The binder covers a mostly helical surface of a J domain-containing protein from rosids, where nonpolar side chains lie among positively charged lysines and arginines.

Target sequence: MECNKEAAFRVKEIAEKKFTKRDIAGARRFALKAQKLYPALDGLPQLLATLDVHMAADNRANGEVDWYRVLDVEPSASEDTIRSHYRKLALILHPDKNKAVGADGAFNIISEAWNLLSNKAKRIAYDRKRNVTDMDQKCSTLEIISANLS

Starting minibinder, 72 residues: DDDDEDDDYDTVKPRFDRHSRRYARALQRVFARYEANGGDPDLLDRLLDYFSRRYLDRYLRLERKLARLARQ

Backbone model:
């Protein structure tokens, strides 16, 4: 239906404006609304993938990006799974095909995730750093619970 | 009703056509209200959520059902 396509295009433009104003979450909300109105709208898969990568990179713990979240994989993922997800994202996000706002930044983010997670030594060091942070949080919680039970 | 498993094409088509007219007018009113209020994206966000619950979800269900029935 042509009115859906026109409406979806207008909503997509609003999503792009929100991204340029640094409202990535708002941009994603509007891009999803555009998708619901007209799923076949040109450039929408590229925009959504771009926004998802930027949102994932903004989600930090102790100043560290969750690189597994960037590639949409579990921390336990095999190297083959990580490679597969990276390749899918790289095809969508490559600057030759992706004209979405923020495209270059998104491609750089997934490339950094791949460089870290595809190197065995870097991945082990990254995982160790994540596990130490988790242990510190758990120990602090257990100390509070134990004090209260007394 | 939209979920009746015994519905055929000739039963669903008038429901779809009626809802499509309501849907088109509602979508026009969403953007007219958005523009009349200075183009506030936060208002449009809420209007599109309401539009989705009230009109779009049913429109998509009827459209998919009608397409399926047209193959029979």

All structures and binding changes described here are computed, and none is measured at the bench.

The binder's first helix sets Tyr23, Leu27, Phe31, Tyr34 and Glu35 against the target between Met1 and Ile14. Its second helix brings leucines and aspartates to target Arg29, Phe30, Lys33 and Lys36. Each trial alters the baseline, the best binder so far.

## Trial 1: Leu60

With p.Leu60Ala, predicted affinity is about the same, and the baseline stays. This second-helix leucine only grazes target Lys36 and alanine makes no stable contact, so there seems little to lose.

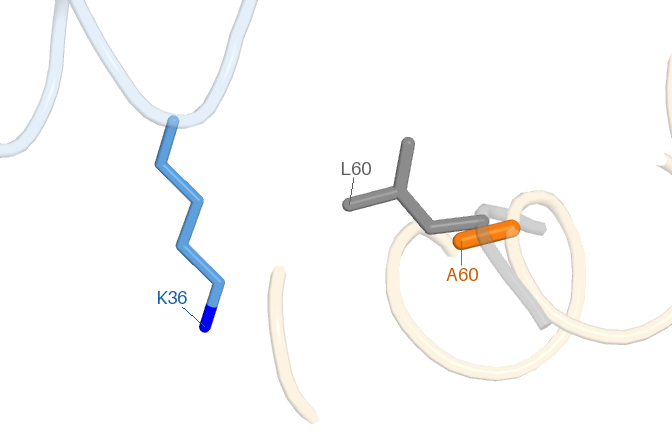
The p.Leu60Ala change beside target Lys36, with the old side chain gray, the new one orange and the target blue. In every panel, a dashed line is a polar contact in that particular model; the discussion ignores those that don't recur across predictions.

## Trial 2: Pro41

The change p.Pro41Ala gives a predicted gain and enters the baseline. In the second helix, proline brushes target Ile14, Lys18 and Phe30, while alanine brushes only the latter two. Binder Phe31 also gains packing against target Val11. Alanine suits a helix better than proline, which may let the binder settle more closely.

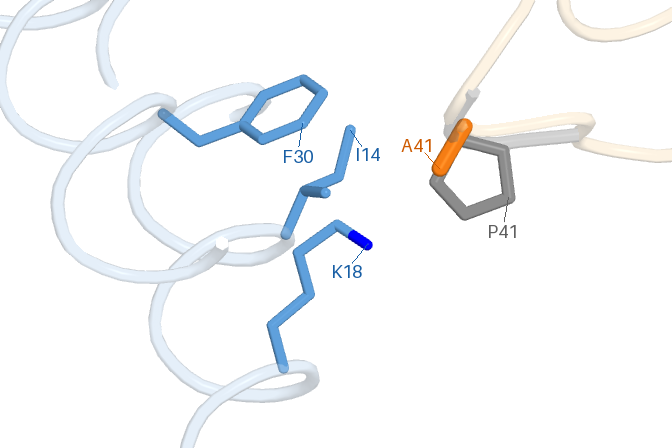
The p.Pro41Ala change with target Ile14, Lys18 and Phe30.

## Trial 3: Tyr34, Asp45 and Leu56

Under p.Tyr34Phe/p.Asp45Ser/p.Leu56Val, predicted affinity is much lower, and the set is dropped. Phenylalanine preserves tyrosine's contact with target Ile14. Serine stays against target Phe30 but trades salt bridges to Arg29 and Lys33 for a hydrogen bond to Lys33. Valine loses leucine's contact with target Lys36, which also loses its hydrogen bond to binder Ser52. Lost charge and shorter reach could both contribute.

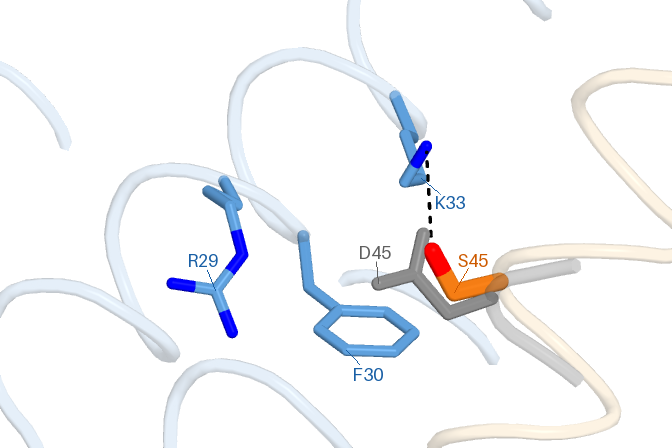
The p.Asp45Ser change with target Arg29, Phe30 and Lys33.

## Trial 4: Leu27

The modelled interface deteriorates sharply with p.Leu27His, so leucine stays. Histidine still rests against target Cys3 and Ala7 and adds a hydrogen bond to the Cys3 backbone, but binder Phe31 loses contact with target Arg10. A polar ring may fit poorly against these small residues, even with an extra bond.

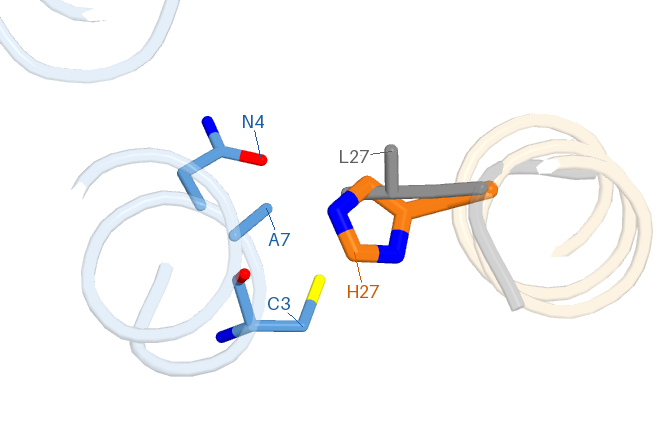
The p.Leu27His change with target Cys3, Asn4 and Ala7.

## Trial 5: Leu27, Leu44 and Leu48

Combining p.Leu27Phe/p.Leu44Trp/p.Leu48Val brings a large predicted loss, and the baseline holds. Before the change, Leu27 meets target Cys3 and Ala7, Leu44 meets target Phe30, and Leu48 meets target Lys33. The variant cannot be placed reliably, so its contacts are unknown. All the replacements are hydrophobic, suggesting that shape matters too.

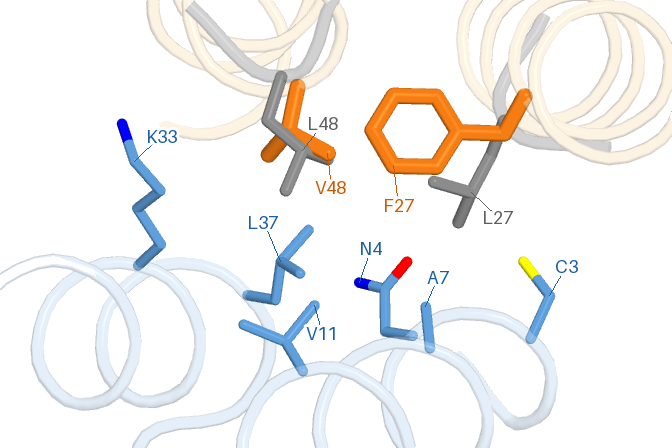
The p.Leu27Phe/p.Leu48Val changes laid onto the baseline pose, with target Cys3, Asn4, Ala7, Val11, Lys33 and Leu37.

## Trial 6: Lys65

After p.Lys65Gln, predicted affinity is essentially unchanged, and lysine is retained. Neither side chain at this second-helix position holds a contact with the target, which probably explains why removing the charge matters little.

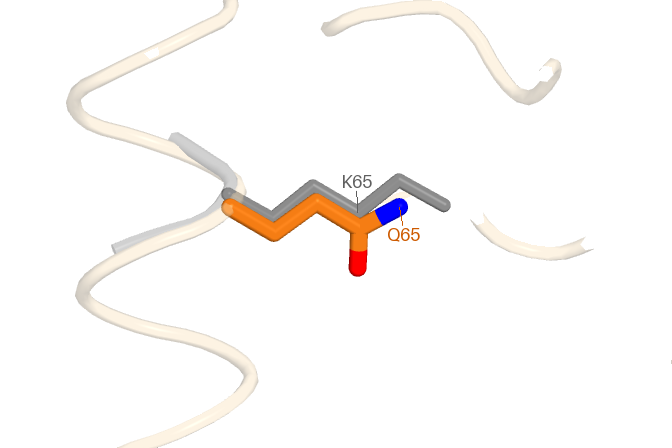
The p.Lys65Gln change, with no target residue close enough to draw.

## Trial 7: Leu27

A large predicted loss follows p.Leu27Gly, which is discarded. Glycine has no side chain to cover target Cys3 and Ala7, and that packing disappears. Its flexibility may also weaken the first helix.

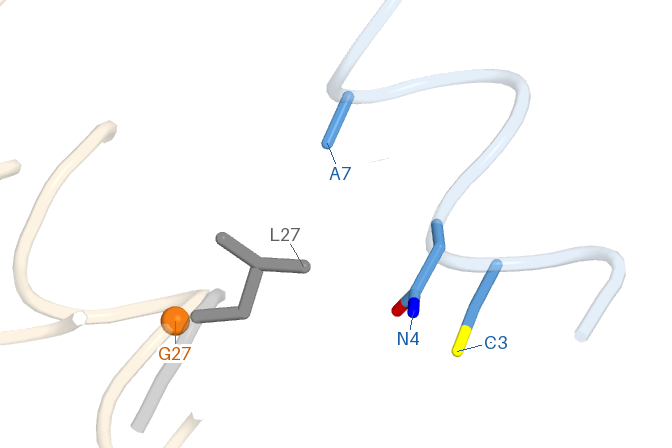
The p.Leu27Gly change with target Cys3, Asn4 and Ala7.

## Trial 8: Asp45

Predicted affinity is far lower with p.Asp45Gln, so aspartate remains. Glutamine still touches target Phe30, but the salt bridges to Arg29 and Lys33 vanish, as does the hydrogen bond from binder Ser52 to target Lys36. Because glutamine is polar but neutral, this isolated change points to a need for negative charge.

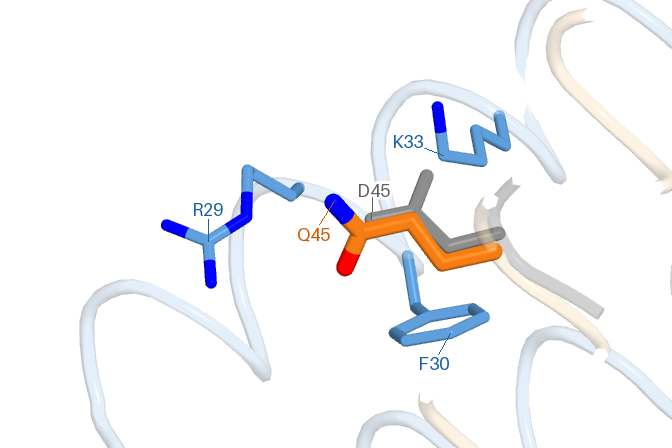
The p.Asp45Gln change with target Arg29, Phe30 and Lys33.

## Trial 9: Tyr23, Ala41 and Glu63

With p.Tyr23Ala/p.Ala41Gln/p.Glu63Arg, the modelled interface deteriorates, and nothing carries forward. Ala23 gives up tyrosine's packing and hydrogen bond with target Asn4. Gln41 reaches target Ile14 and Lys18, hydrogen bonding to the lysine, while position 63 stays out of contact.

Binder Leu27, Phe51 and Leu56 gain contact with target Leu37, but binder Phe31 leaves target Val11. Added contacts therefore do not guarantee a predicted gain, and no single change can be blamed here.

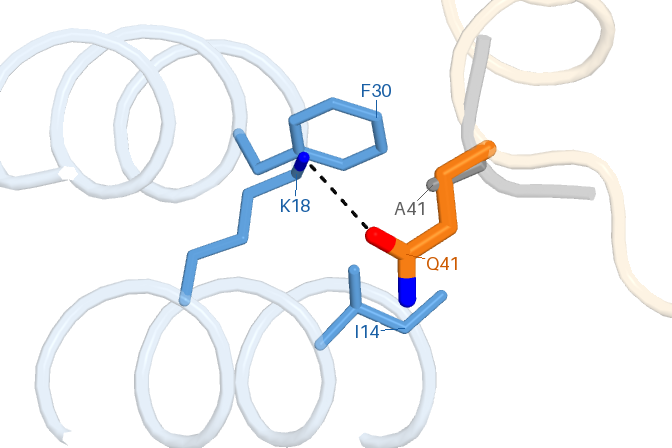
The p.Ala41Gln change with target Ile14, Lys18 and Phe30.

## Trial 10: Leu60

Predicted affinity is higher with p.Leu60Gln, which joins the baseline. Leucine has no stable contact by this stage, whereas glutamine hydrogen bonds to the backbone of target Lys36. Binder Phe51 and Leu56 also settle against target Leu37. The amide may secure this part of the helix through a bond that neither a leucine nor an alanine side chain can form.

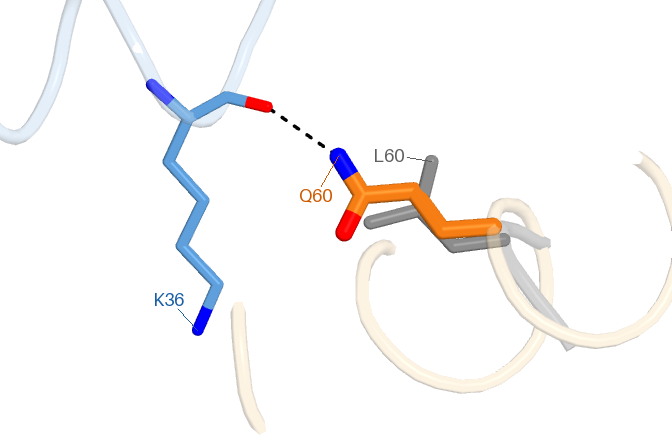
The p.Leu60Gln change with target Lys36.

## Trial 11: Phe31, Ala41 and Gln60

The set p.Phe31Tyr/p.Ala41Tyr/p.Gln60Trp produces a large predicted loss and is rejected. Tyr31 keeps target Ala7 and Arg10 and bonds to the Ala7 backbone, but loses Val11. Tyr41 lies against target Ile14 and Lys18, and Trp60 exchanges the bond to target Lys36 for contact with Pro39. Binder Tyr34 and Leu48 lose target Ile14 and Val11, respectively, so the added bulk may disrupt existing packing.

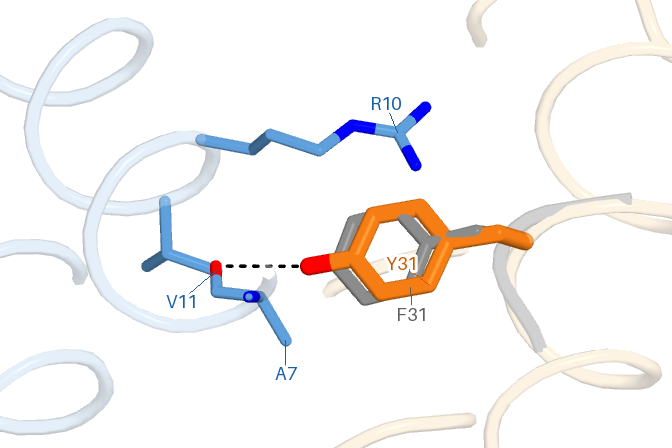
The p.Phe31Tyr change with target Ala7, Arg10 and Val11.

## Trial 12: Asn37

The change p.Asn37His leaves predicted affinity about level and is not adopted. Neither residue at this first-helix position engages the target, consistent with the neutral result.

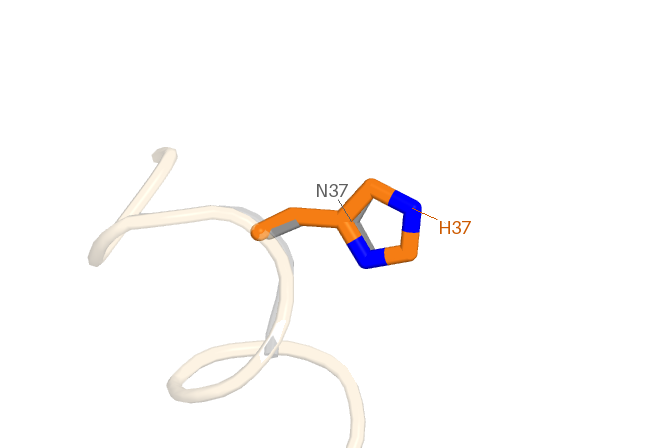
The p.Asn37His change, with no target residue near enough to show.

## Trial 13: Tyr23, Ala24 and Asp45

The modelled interface improves with p.Tyr23Met/p.Ala24Ser/p.Asp45Glu, and all three enter the baseline. Met23 only skims target Asn4, losing tyrosine's hydrogen bond, and Ser24 grazes target Cys3 as alanine does. Glu45 keeps the salt bridge to target Arg29 and the packing against Phe30 and Lys33, but not the Lys33 bridge.

Binder Leu27 and Ser52 gain packing against target Asn4 and Lys36, respectively, while binder Phe31 loses target Val11. These contacts do not clearly explain the gain, although position 45 notably stays acidic.

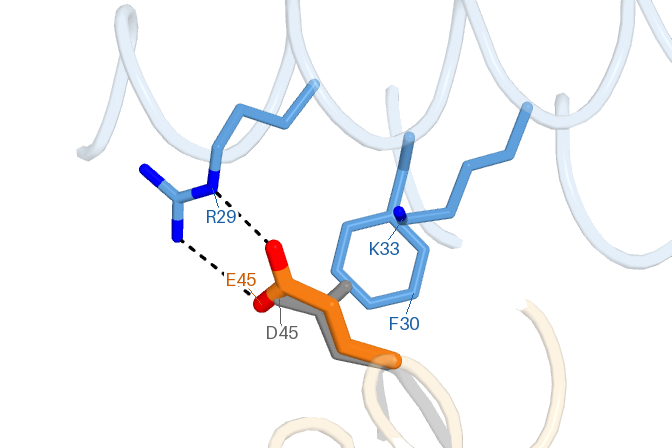
The p.Asp45Glu change with target Arg29, Phe30 and Lys33.

## Trial 14: Leu27, Glu45 and Phe51

For p.Leu27Asp/p.Glu45Leu/p.Phe51Met, predicted affinity is much lower, leaving the baseline in place. No dependable binding arrangement emerges. The set puts a charge where leucine meets target Asn4 and Ala7, removes the acid paired with target Arg29, and replaces the ring on target Leu37. Any of these could contribute.

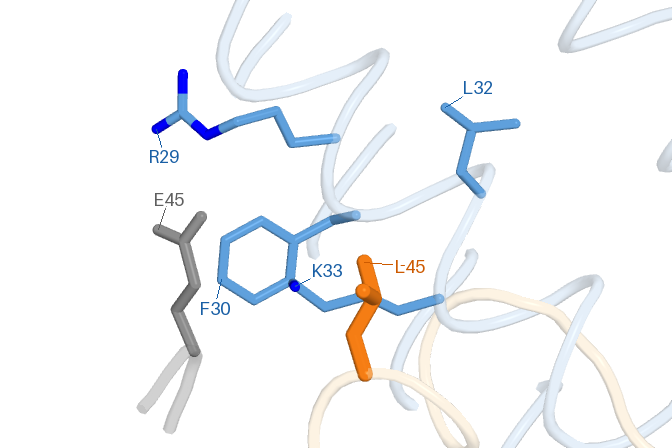
The p.Glu45Leu change laid onto the baseline pose, with target Arg29, Phe30, Leu32 and Lys33.

## Trial 15: Leu48

On its own, p.Leu48Asn causes a large predicted loss and is dropped. Leucine spans target Val11 and Lys33, whereas the variant's position on the target is uncertain. A short polar amide is probably a poor partner for valine and the hydrocarbon stem of lysine.

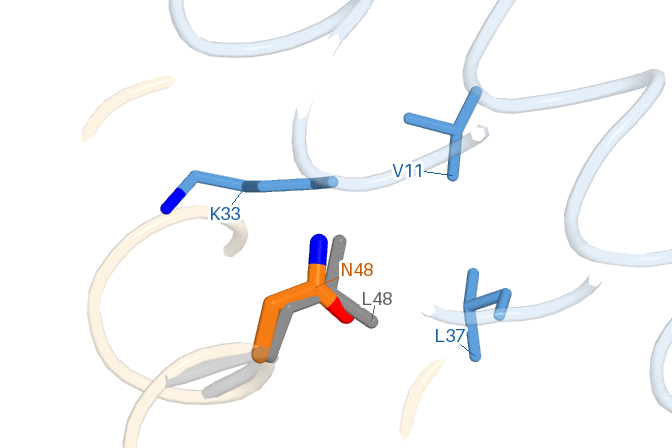
The p.Leu48Asn change laid onto the baseline pose, with target Val11, Lys33 and Leu37.

## Trial 16: Leu56

Predicted affinity is lower with p.Leu56Phe, so leucine is kept. Both side chains contact target Lys36 and Leu37. With the ring present, however, binder Phe51 loses target Leu37, and binder Ser52 and Gln60 lose their hold on target Lys36. The larger residue may push its neighbours off the surface.

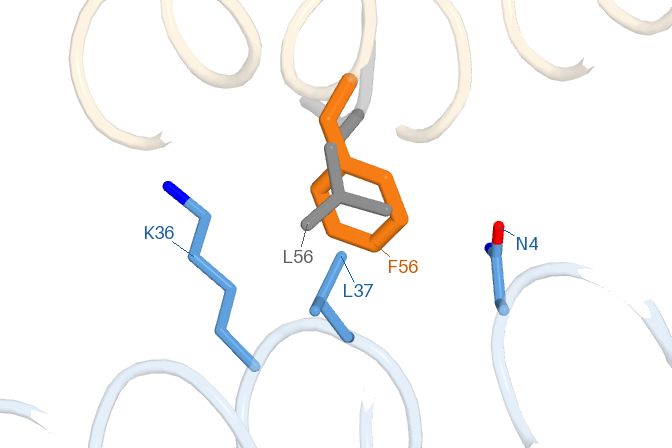
The p.Leu56Phe change with target Asn4, Lys36 and Leu37.

## Trial 17: Leu44

With p.Leu44Tyr, the modelled interface deteriorates greatly, and the change is set aside. Leucine sits against target Phe30, but tyrosine meets Val11 and Ile14 instead. Binder Glu45 gains a salt bridge to target Lys33, while binder Ser52 loses target Lys36. The new contacts apparently cannot replace leucine's fit.

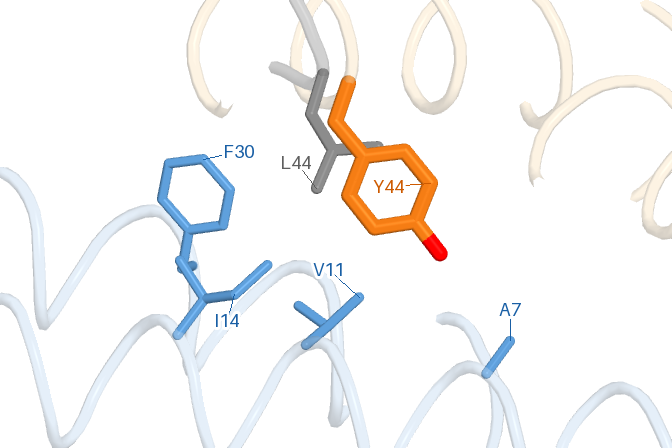
The p.Leu44Tyr change with target Ala7, Val11, Ile14 and Phe30.

## Trial 18: Phe31

The change p.Phe31Pro brings a large predicted loss and is not kept. Packing against target Ala7 and Arg10 disappears, and proline may also distort the first helix. Again binder Glu45 gains a bridge to target Lys33 and binder Ser52 loses target Lys36.

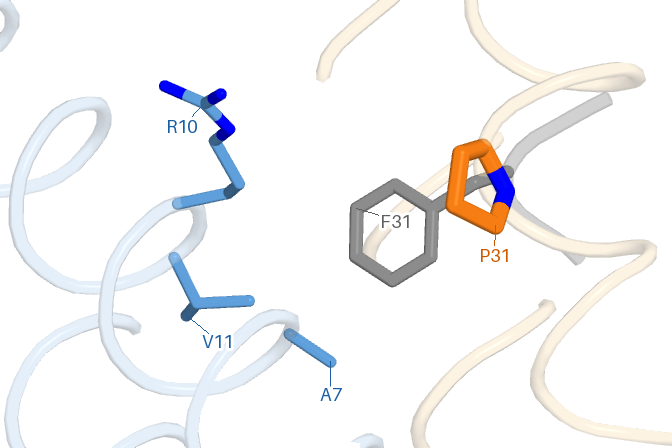
The p.Phe31Pro change with target Ala7, Arg10 and Val11.

## What the target favors

The best design carries p.Tyr23Met/p.Ala24Ser/p.Pro41Ala/p.Asp45Glu/p.Leu60Gln. Its predicted affinity is far higher than the starting design's, and its interface is modelled with confidence.

Final sequence: DDDDEDDDYDTVKPRFDRHSRRMSRALQRVFARYEANGGDADLLERLLDYFSRRYLDRYQRLERKLARLARQ

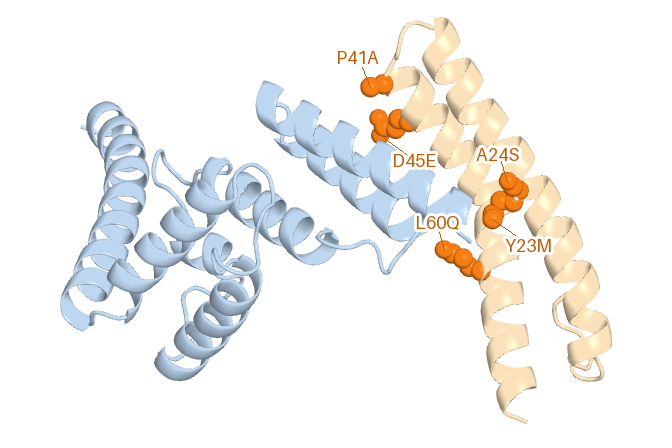
The final complex, with the target pale blue, the binder pale orange and side chains that differ from the start as orange spheres.

The predictions favor a closely fitted hydrophobic core: binder Leu27 on target Asn4 and Ala7, Phe31 on target Ala7 and Arg10, Leu44 on target Phe30, and Leu48 on target Val11 and Lys33. Binder Tyr34 extends it to target Ile14, and binder Phe51 and Leu56 to target Leu37.

Around that core, they favor an acid at binder position 45 facing target Arg29, alanine over proline at 41, and glutamine at 60 to reach the target backbone. Binder Glu35, Asp49 and Asp57 pair with target Arg10, Lys33 and Lys36, respectively, though no trial tests them. The predictions argue against neutralizing position 45, putting polar residues at 27 or 48, placing glycine at 27 or proline at 31, and swapping the leucines at 44 or 56 for aromatic rings.